# Building a Binder for Nitrogen Regulatory Protein P-II

The target is nitrogen regulatory protein P-II from Pseudomonadota.

Target sequence: MKEIKAYVHASRIADVIAGLKGSTVWGDPNHDEHNLAVYVVKGSLVPLDDAERHYSLELGEEIINEYKVELHCHDEDVPALVDVIRRTARTGSAVAGWIYVMDIASAEPIR

Starting binder, the first template: GRINFNDGYGLTEEEFEEAVEQGRFVLQDKEGPYFHFEFEGPMSEADKAEFREIAYKIAEIVLSDN

This is the structural model for those sequences.
Amino acid sequence: MKEIKAYVHASRIADVIAGLKGSTVWGDPNHDEHNLAVYVVKGSLVPLDDAERHYSLELGEEIINEYKVELHCHDEDVPALVDVIRRTARTGSAVAGWIYVMDIASAEPIR
Amino acid sequence: GRINFNDGYGLTEEEFEEAVEQGRFVLQDKEGPYFHFEFEGPMSEADKAEFREIAYKIAEIVLSDN
């Protein structure tokens, strides 16, 4: 099993989620396997425009809101889901975000 | 599809507005999977405006009829 973690711009997150939900891999009757969550975090991706720029007094530098997507999937589903995220998260910038694929050493439901 | 808070699935419109103001919510498309959306840490007024805009877009996607 893999964890997919992606950091994307605010302007792309809705299309990323729509793309994931619309994927045939996602439509598996056992949907609970993904545990999809999205968190807004302060990060250092290059801003798309002035409206995205913020200054953090705590960090002493310009930052943006990055939308962190986290999900779990079967190993064989990784190529399809990464492709969805890559296609939907593009911004025209040289680097529009990051996608990480991580091994899960062990996972179990809490009972 | 359109957001429909009147049917009682997930959150009422008032509950959704409160959750958005608090910076986190969980939605469920009928008996489908849960969706979690959260802002990490304190929100500025600009952050609240952005989070609200994105939250409504996400709610439409998650709660839409497929």

Every structure and every binding effect described here was computed, not measured in a laboratory.

## Strand 2 and the end of helix 2

The first candidate carried H36F/F37Y/A46E/N66S. In the event of these mutations, affinity for the target would probably decrease sharply, so the template was kept. In the template, the binder's His36 lay against the target's Ala37 and paired through its backbone with Val38, while Phe37 covered the target's Val38, Val40 and Tyr67. Ala46 and Asn66 had no steady contact. The candidate's placement was too uncertain to read new contacts, and the four changes cannot be separated.

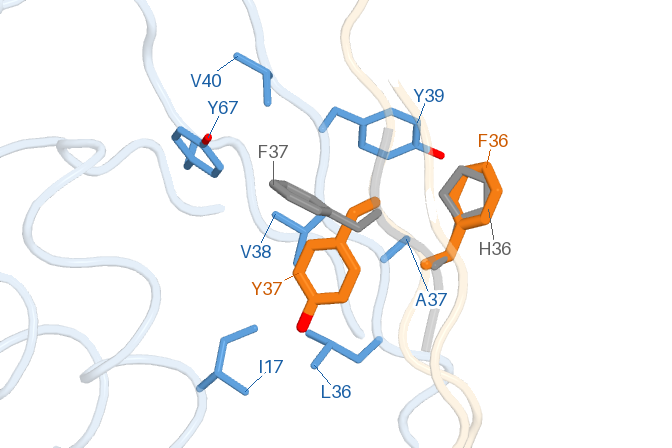
Binder mutations H36F and F37Y near the target's Ile17, Leu36 to Val40 and Tyr67, with the old side chains in gray, the new ones in orange and the target's residues in blue. Here and below, any dashes link polar atoms that lie close in one sampled model; the description keeps to bonds found in a majority of the models.

The second candidate carried I61L, near the end of helix 2. The I61L variant was predicted to bind the target worse, and the template stood. Leu61 still rested against the target's Ala14 and Ala18, but the binder's backbone hydrogen bond to Lys21 was gone. Leucine matches isoleucine in size and greasiness but branches differently, so a slightly poorer fit is a reasonable inference.

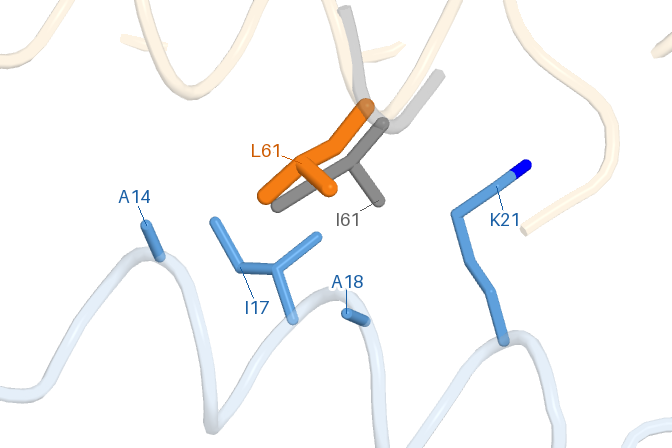
Binder mutation I61L beside the target's Ala14, Ile17, Ala18 and Lys21.

Next came E40A, in the loop after strand 2. Applied to this binder, E40A was predicted to be detrimental to binding the target, and it was not carried forward. Glu40 had lain along the target's Tyr39, Val40 and Val41. Ala40 kept only the backbone pairing with Val40. The short alanine side chain probably left that stretch less well covered.

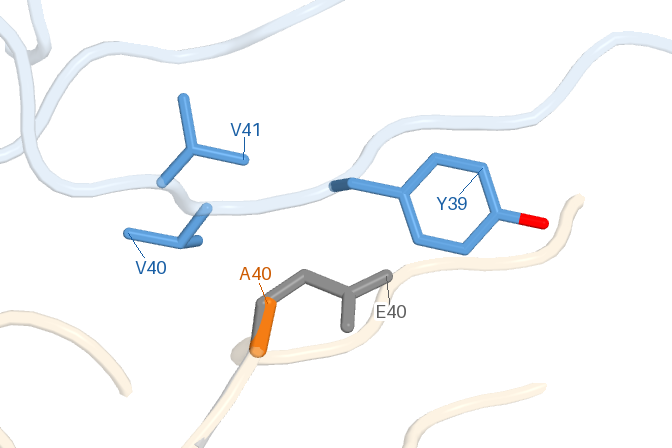
Binder mutation E40A beside the target's Tyr39, Val40 and Val41.

The following candidate combined E38D/K57Y/S64F. This set seemed to hurt predicted binding badly, and the template remained in place. The binder's Glu38 had paired through its backbone with the target's Val38 and Val40 and covered Tyr39; Lys57 had rested on Ala14, and Ser64 had only grazed Lys21. No dependable placement emerged for the new residues, so the contacts do not show which mutation did the harm.

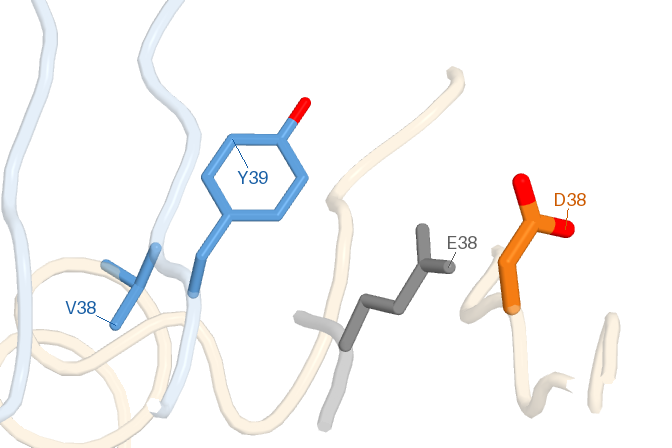
Binder mutation E38D, laid onto the earlier design's pose, with the target's Val38 and Tyr39.

## The strand and helix faces

F39L was tried alone, toward the end of strand 2. In the event of F39L, affinity for the target would probably decrease by a large margin, so Phe39 stayed. In the template its ring sat against the target's Val40 and Asn65. Leucine is also nonpolar but lacks the flat aromatic ring, which may be what this spot needs. The candidate's own pose was too uncertain to test that idea.

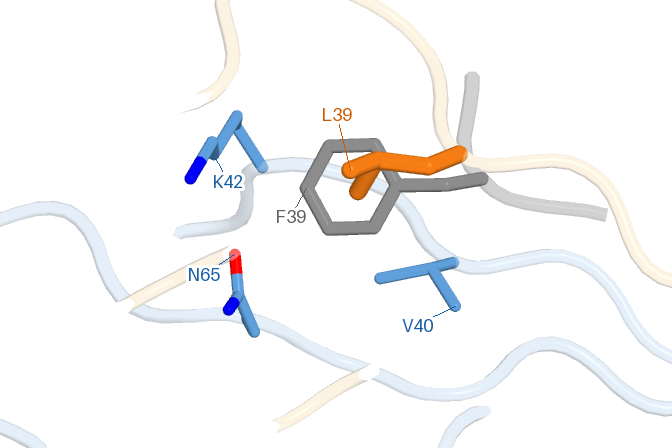
Binder mutation F39L beside the target's Val40, Lys42 and Asn65.

Another candidate joined F35L/F37I/I61L/N66E. This variant was predicted to bind the target worse, and the template did not change. Leu35 kept the target's Leu36 but lost Ile17; Ile37 kept Val38 but lost Val40 and Tyr67; Leu61 again lacked the backbone hydrogen bond to Lys21. Position 66 had no steady contact before or after. The binder's Tyr34 gained backbone pairing with the target's Leu36. Replacing two aromatic rings with smaller side chains probably reduced nonpolar coverage, though the shares of the four mutations are unknown.

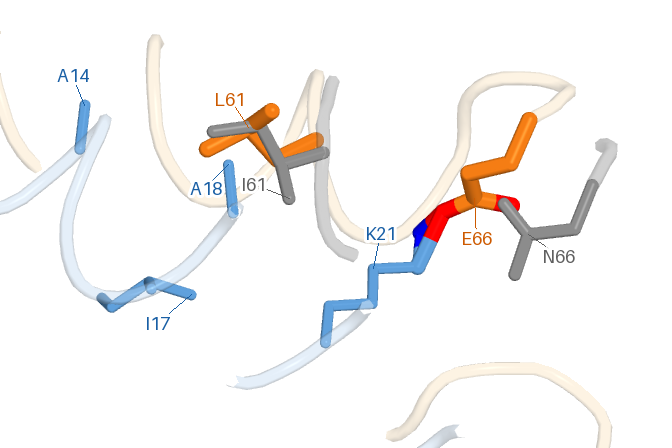
Binder mutations I61L and N66E, with the target's Ala14, Ile17, Ala18 and Lys21.

I58M changed one residue in helix 2. Applied to this binder, I58M was predicted to be strongly detrimental to binding the target, and Ile58 was retained. Ile58 had nestled against the target's Ile17. Methionine is also nonpolar, but longer and more flexible, and may have fitted poorly there. No reliable new pose was available.

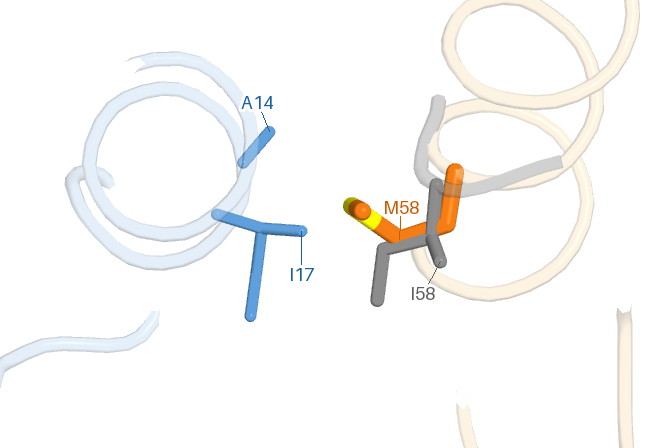
Binder mutation I58M beside the target's Ala14 and Ile17.

The next candidate carried P33F/H36Y/F39A/E50N. The combination seemed to hurt predicted binding severely, leaving the template as it was. Phe33 reached the target's Gly27 and His34, and Tyr36 kept Ala37 and Val38 while adding backbone pairing with Leu36. Elsewhere, Ala39 made only slight contact with Val40 and lost Asn65, while Asn50 gave up Glu50's hydrogen bonds and packing with Asn65 and Tyr67 for a faint touch on Ala10. The binder's Ile54 exchanged Ile13 for Ala10. The losses at 39 and 50 plausibly outweighed the gains, but the set does not isolate them.

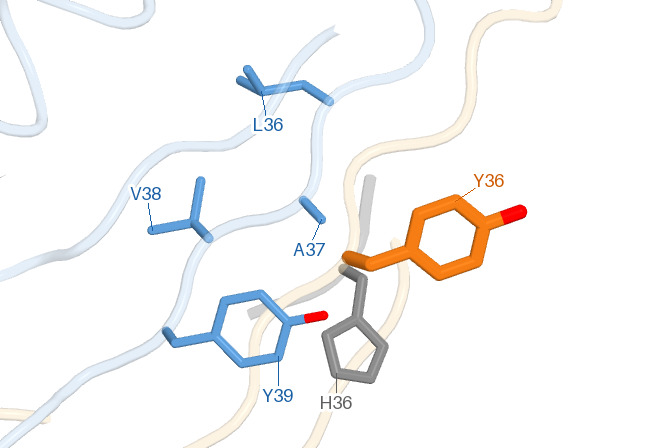
Binder mutation H36Y beside the target's Leu36, Ala37, Val38 and Tyr39.

## Position 37 and its surroundings

F37M was then tested by itself in the middle of strand 2. In the event of F37M, affinity for the target would probably increase, and this candidate became the new template. Met37 held the target's Val38 and Tyr67 but released Val40. The binder's Ile54 added Ala10 and Ser64 gained a backbone hydrogen bond to Lys21, whereas Asp29 lost its salt bridge with Lys21. Methionine's flexibility may have helped the surrounding fit, but these mixed contacts do not settle the matter.

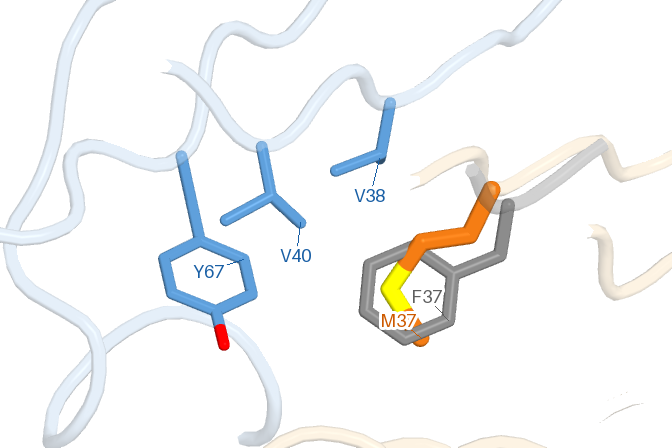
Binder mutation F37M beside the target's Val38, Val40 and Tyr67.

On this template, G32A/D47S/I58L/I61R were combined. The variant was predicted to bind the target far worse, and the Met37 template was kept. Asp47 had formed a salt bridge with the target's Lys42 and a hydrogen bond to Asn65. Ile58 had met Ile17, and Ile61 had met Ala14, Ile17 and Ala18; Gly32 had no steady contact. The new pose was unreliable. Placing a charged arginine among those nonpolar residues, near the positive Lys21, is one likely problem, but not an isolated one.

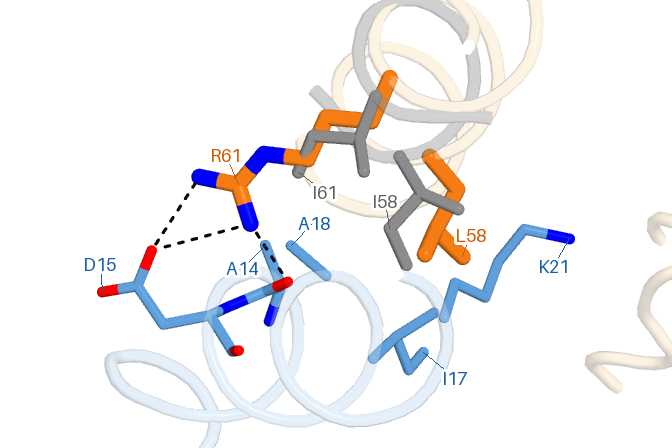
Binder mutations I61R and I58L near the target's Ala14, Asp15, Ile17, Ala18 and Lys21.

Y34L was a single change in strand 2. Applied to this binder, Y34L was predicted to be neutral for binding the target, so the template was not replaced. Tyr34 had made only a slight contact with the target's Leu36, and Leu34 made no steady one. The binder's Met37 gained Val40 while His36 lost Ala37. With so little contact at stake, a small effect is unsurprising.

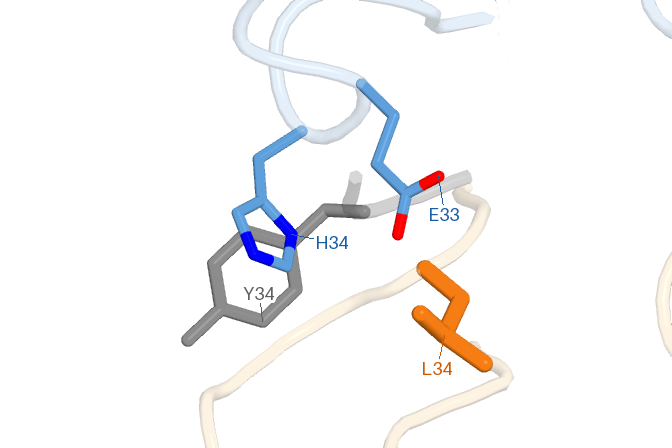
Binder mutation Y34L near the target's Glu33 and His34.

A further candidate carried M37V/I54F/K57I/I61E. Together these mutations seemed to hurt predicted binding greatly, and none was adopted. Val37 made only a faint contact with the target's Val38 and lost Tyr67. Phe54 kept Ile13 and Tyr67, gained Val38 and lost Ala10; Ile57 scarcely met Ala14; and Glu61 lost every contact Ile61 had made. A new salt bridge between the binder's Glu40 and the target's Lys68 did not compensate. A charged side chain probably suited the nonpolar patch at 61 poorly, although the other mutations may also have contributed.

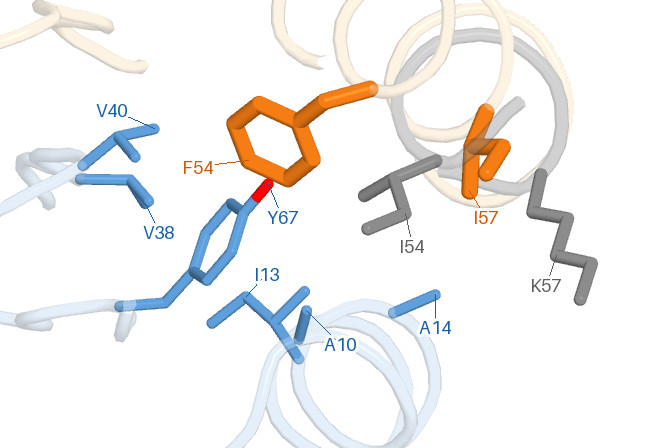
Binder mutations I54F and K57I near the target's Ala10, Ile13, Ala14, Val38, Val40 and Tyr67.

The next set was E38Y/E40P/E50V/V62L. In the event of these mutations, affinity for the target would probably fall steeply, so the template persisted. Tyr38 preserved the earlier contacts of Glu38, but Pro40 lost the backbone pairing and kept only a trace of contact with the target's Val40. Val50 lost the hydrogen bonds to Asn65 and Tyr67, and Leu62 covered Lys21 in place of a backbone hydrogen bond. The binder's Asp47 also lost its salt bridge with Lys42. Valine's nonpolar side chain could not replace Glu50's hydrogen bonding, a probable part of the loss.

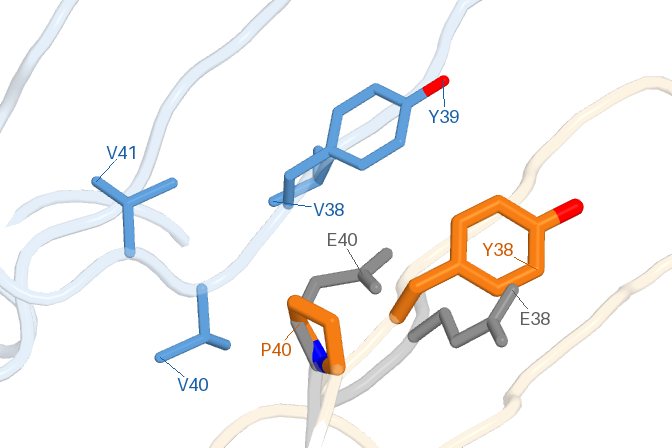
Binder mutations E38Y and E40P beside the target's Val38, Tyr39, Val40 and Val41.

## Position 36 and the core of helix 2

H36F/I54V/I58V came next. This variant was predicted to bind the target better and became the new template. Phe36 kept the backbone pairing with the target's Leu36 and Val38 and the contact with Ala37, and added Tyr39. Val54 preserved contacts with Ala10, Ile13 and Tyr67, while Val58 met Ala14 as well as Ile17. The binder's Asp29 regained its salt bridge with Lys21. Phenylalanine's nonpolar ring may suit the neighboring tyrosine, but credit belongs to the group.

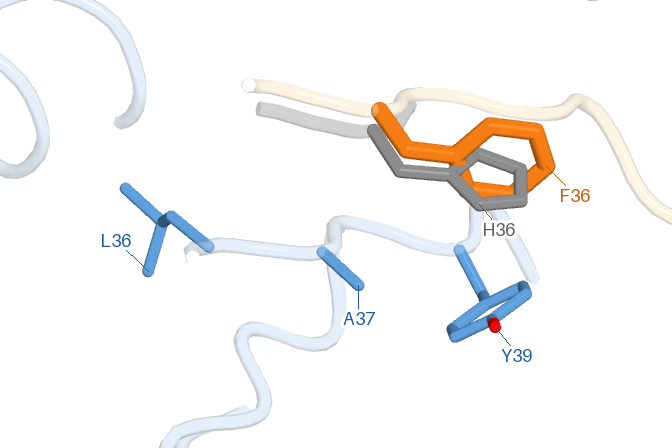
Binder mutation H36F beside the target's Leu36, Ala37 and Tyr39.

## The approach to strand 2

The following candidate carried D29W/P33Y/Y34N/V54T. Applied to this binder, the set was predicted to be detrimental to binding the target, and the template was retained. Trp29 traded the salt bridge for contact with the target's Lys21, Trp26 and Leu36. Tyr33 hydrogen-bonded to the backbone of Trp26 and Asp28, but Asn34 lost the backbone pairing with Leu36. Thr54 gained a hydrogen bond to Tyr67 yet lost Ala10 and Ile13. Threonine's added polarity may have suited that nonpolar pocket less well; its separate effect is unknown.

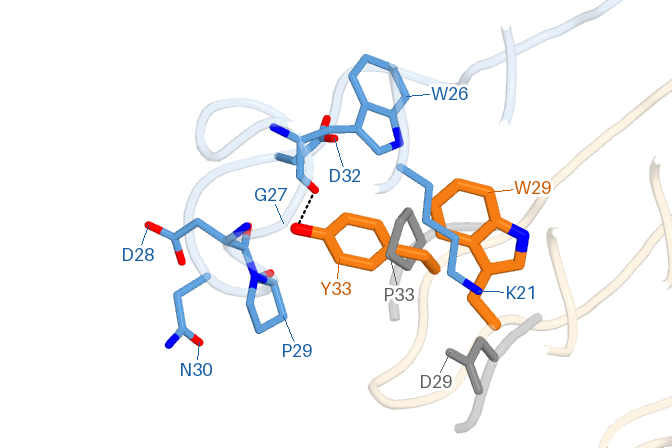
Binder mutations P33Y and D29W near the target's Lys21, Trp26 to Asn30 and Asp32.

P33I/F35Y/V54I/S64T followed. Together they seemed to help predicted binding, and the candidate became the template. Ile33 kept the target's Trp26, and Ile54 kept all three contacts of Val54. Tyr35 retained Ile17 and Leu36, lost Val38, and gained both packing and a hydrogen bond with Trp26. Thr64 had no steady contact, and the backbone hydrogen bonds of the binder's Ile61 and Val62 to Lys21 disappeared. Tyr35's combination of ring and polar group offers a plausible, though not isolated, advantage.

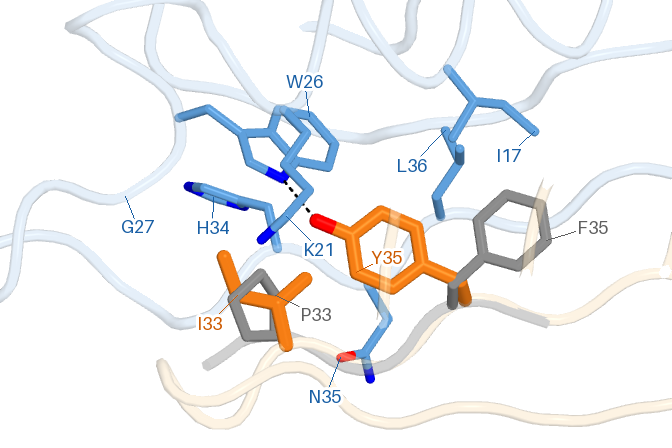
Binder mutations F35Y and P33I near the target's Ile17, Lys21, Trp26, Gly27 and His34 to Leu36.

E31K/Y34L/I54V were then applied together. In the event of these mutations, affinity for the target would probably stay put, so they were not carried forward. Lys31 lost Glu31's salt bridge with the target's Lys21, as expected for two positive charges, and only grazed Gly27. Leu34 and Val54 preserved the contacts of the residues they replaced. The binder's Val58 gained Ala14, while Tyr35 lost its packing against Trp26. The unchanged prediction suggests that the salt bridge at 31 was dispensable or its loss offset.

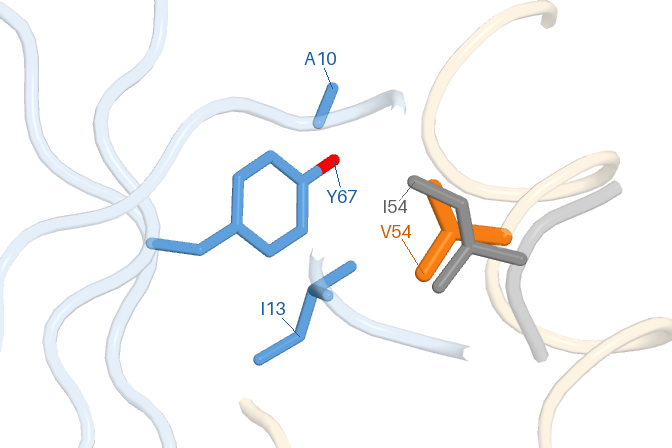
Binder mutation I54V beside the target's Ala10, Ile13 and Tyr67.

## The final complex

The overall best was the P33I/F35Y/V54I/S64T candidate, predicted to bind far better than the starting design. It also retained F37M, H36F and I58V from earlier templates.

Final binder: GRINFNDGYGLTEEEFEEAVEQGRFVLQDKEGIYYFMEFEGPMSEADKAEFREIAYKVAEIVLTDN

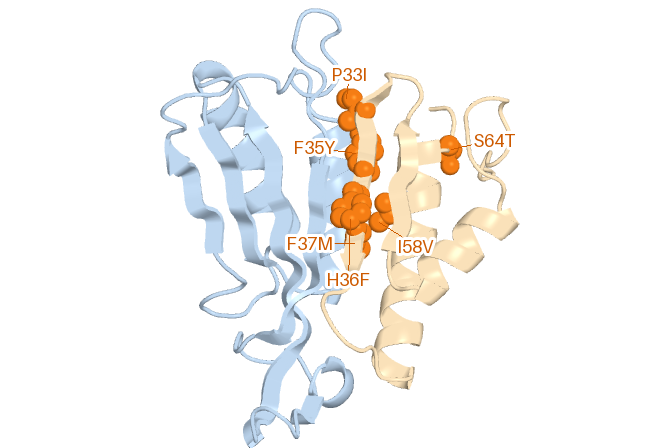
The whole final complex, with the target in pale blue, the binder in pale orange and the side chains that differ from the start as orange spheres.

## What this target wants from a binder

The predictions favor a strand that pairs with the target's Leu36 to Val40 and carries well-chosen nonpolar side chains. Position 39 favors phenylalanine: leucine alone was much worse, and alanine appeared in a failing set. Position 37 favors methionine over phenylalanine, the one improvement isolated to a single mutation. Aromatic residues look suitable at 35 and 36, with tyrosine and phenylalanine respectively in the final design, though only combinations support those choices. Glu40 is worth keeping, since alanine alone weakened predicted binding.

Helix 2 needs a compact nonpolar face. Isoleucine is favored at 61, and isoleucine or valine at 54 and 58. Methionine at 58 was clearly unfavorable, while charge at 61 appeared only in badly failing groups. Asp47 and Glu50 offer polar partners for the target's Lys42, Asn65 and Tyr67; replacements there always came within much worse combinations, so keeping them is prudent, not proven.

Near the target's Lys21, negative charge at 29 and 31 makes sense, but neither salt bridge looked indispensable. Position 34 tolerated leucine, and 33 can hold a nonpolar residue against Trp26. The predictions advise against trimming Phe39 or Glu40, and suggest caution about putting charge into the helix's nonpolar face.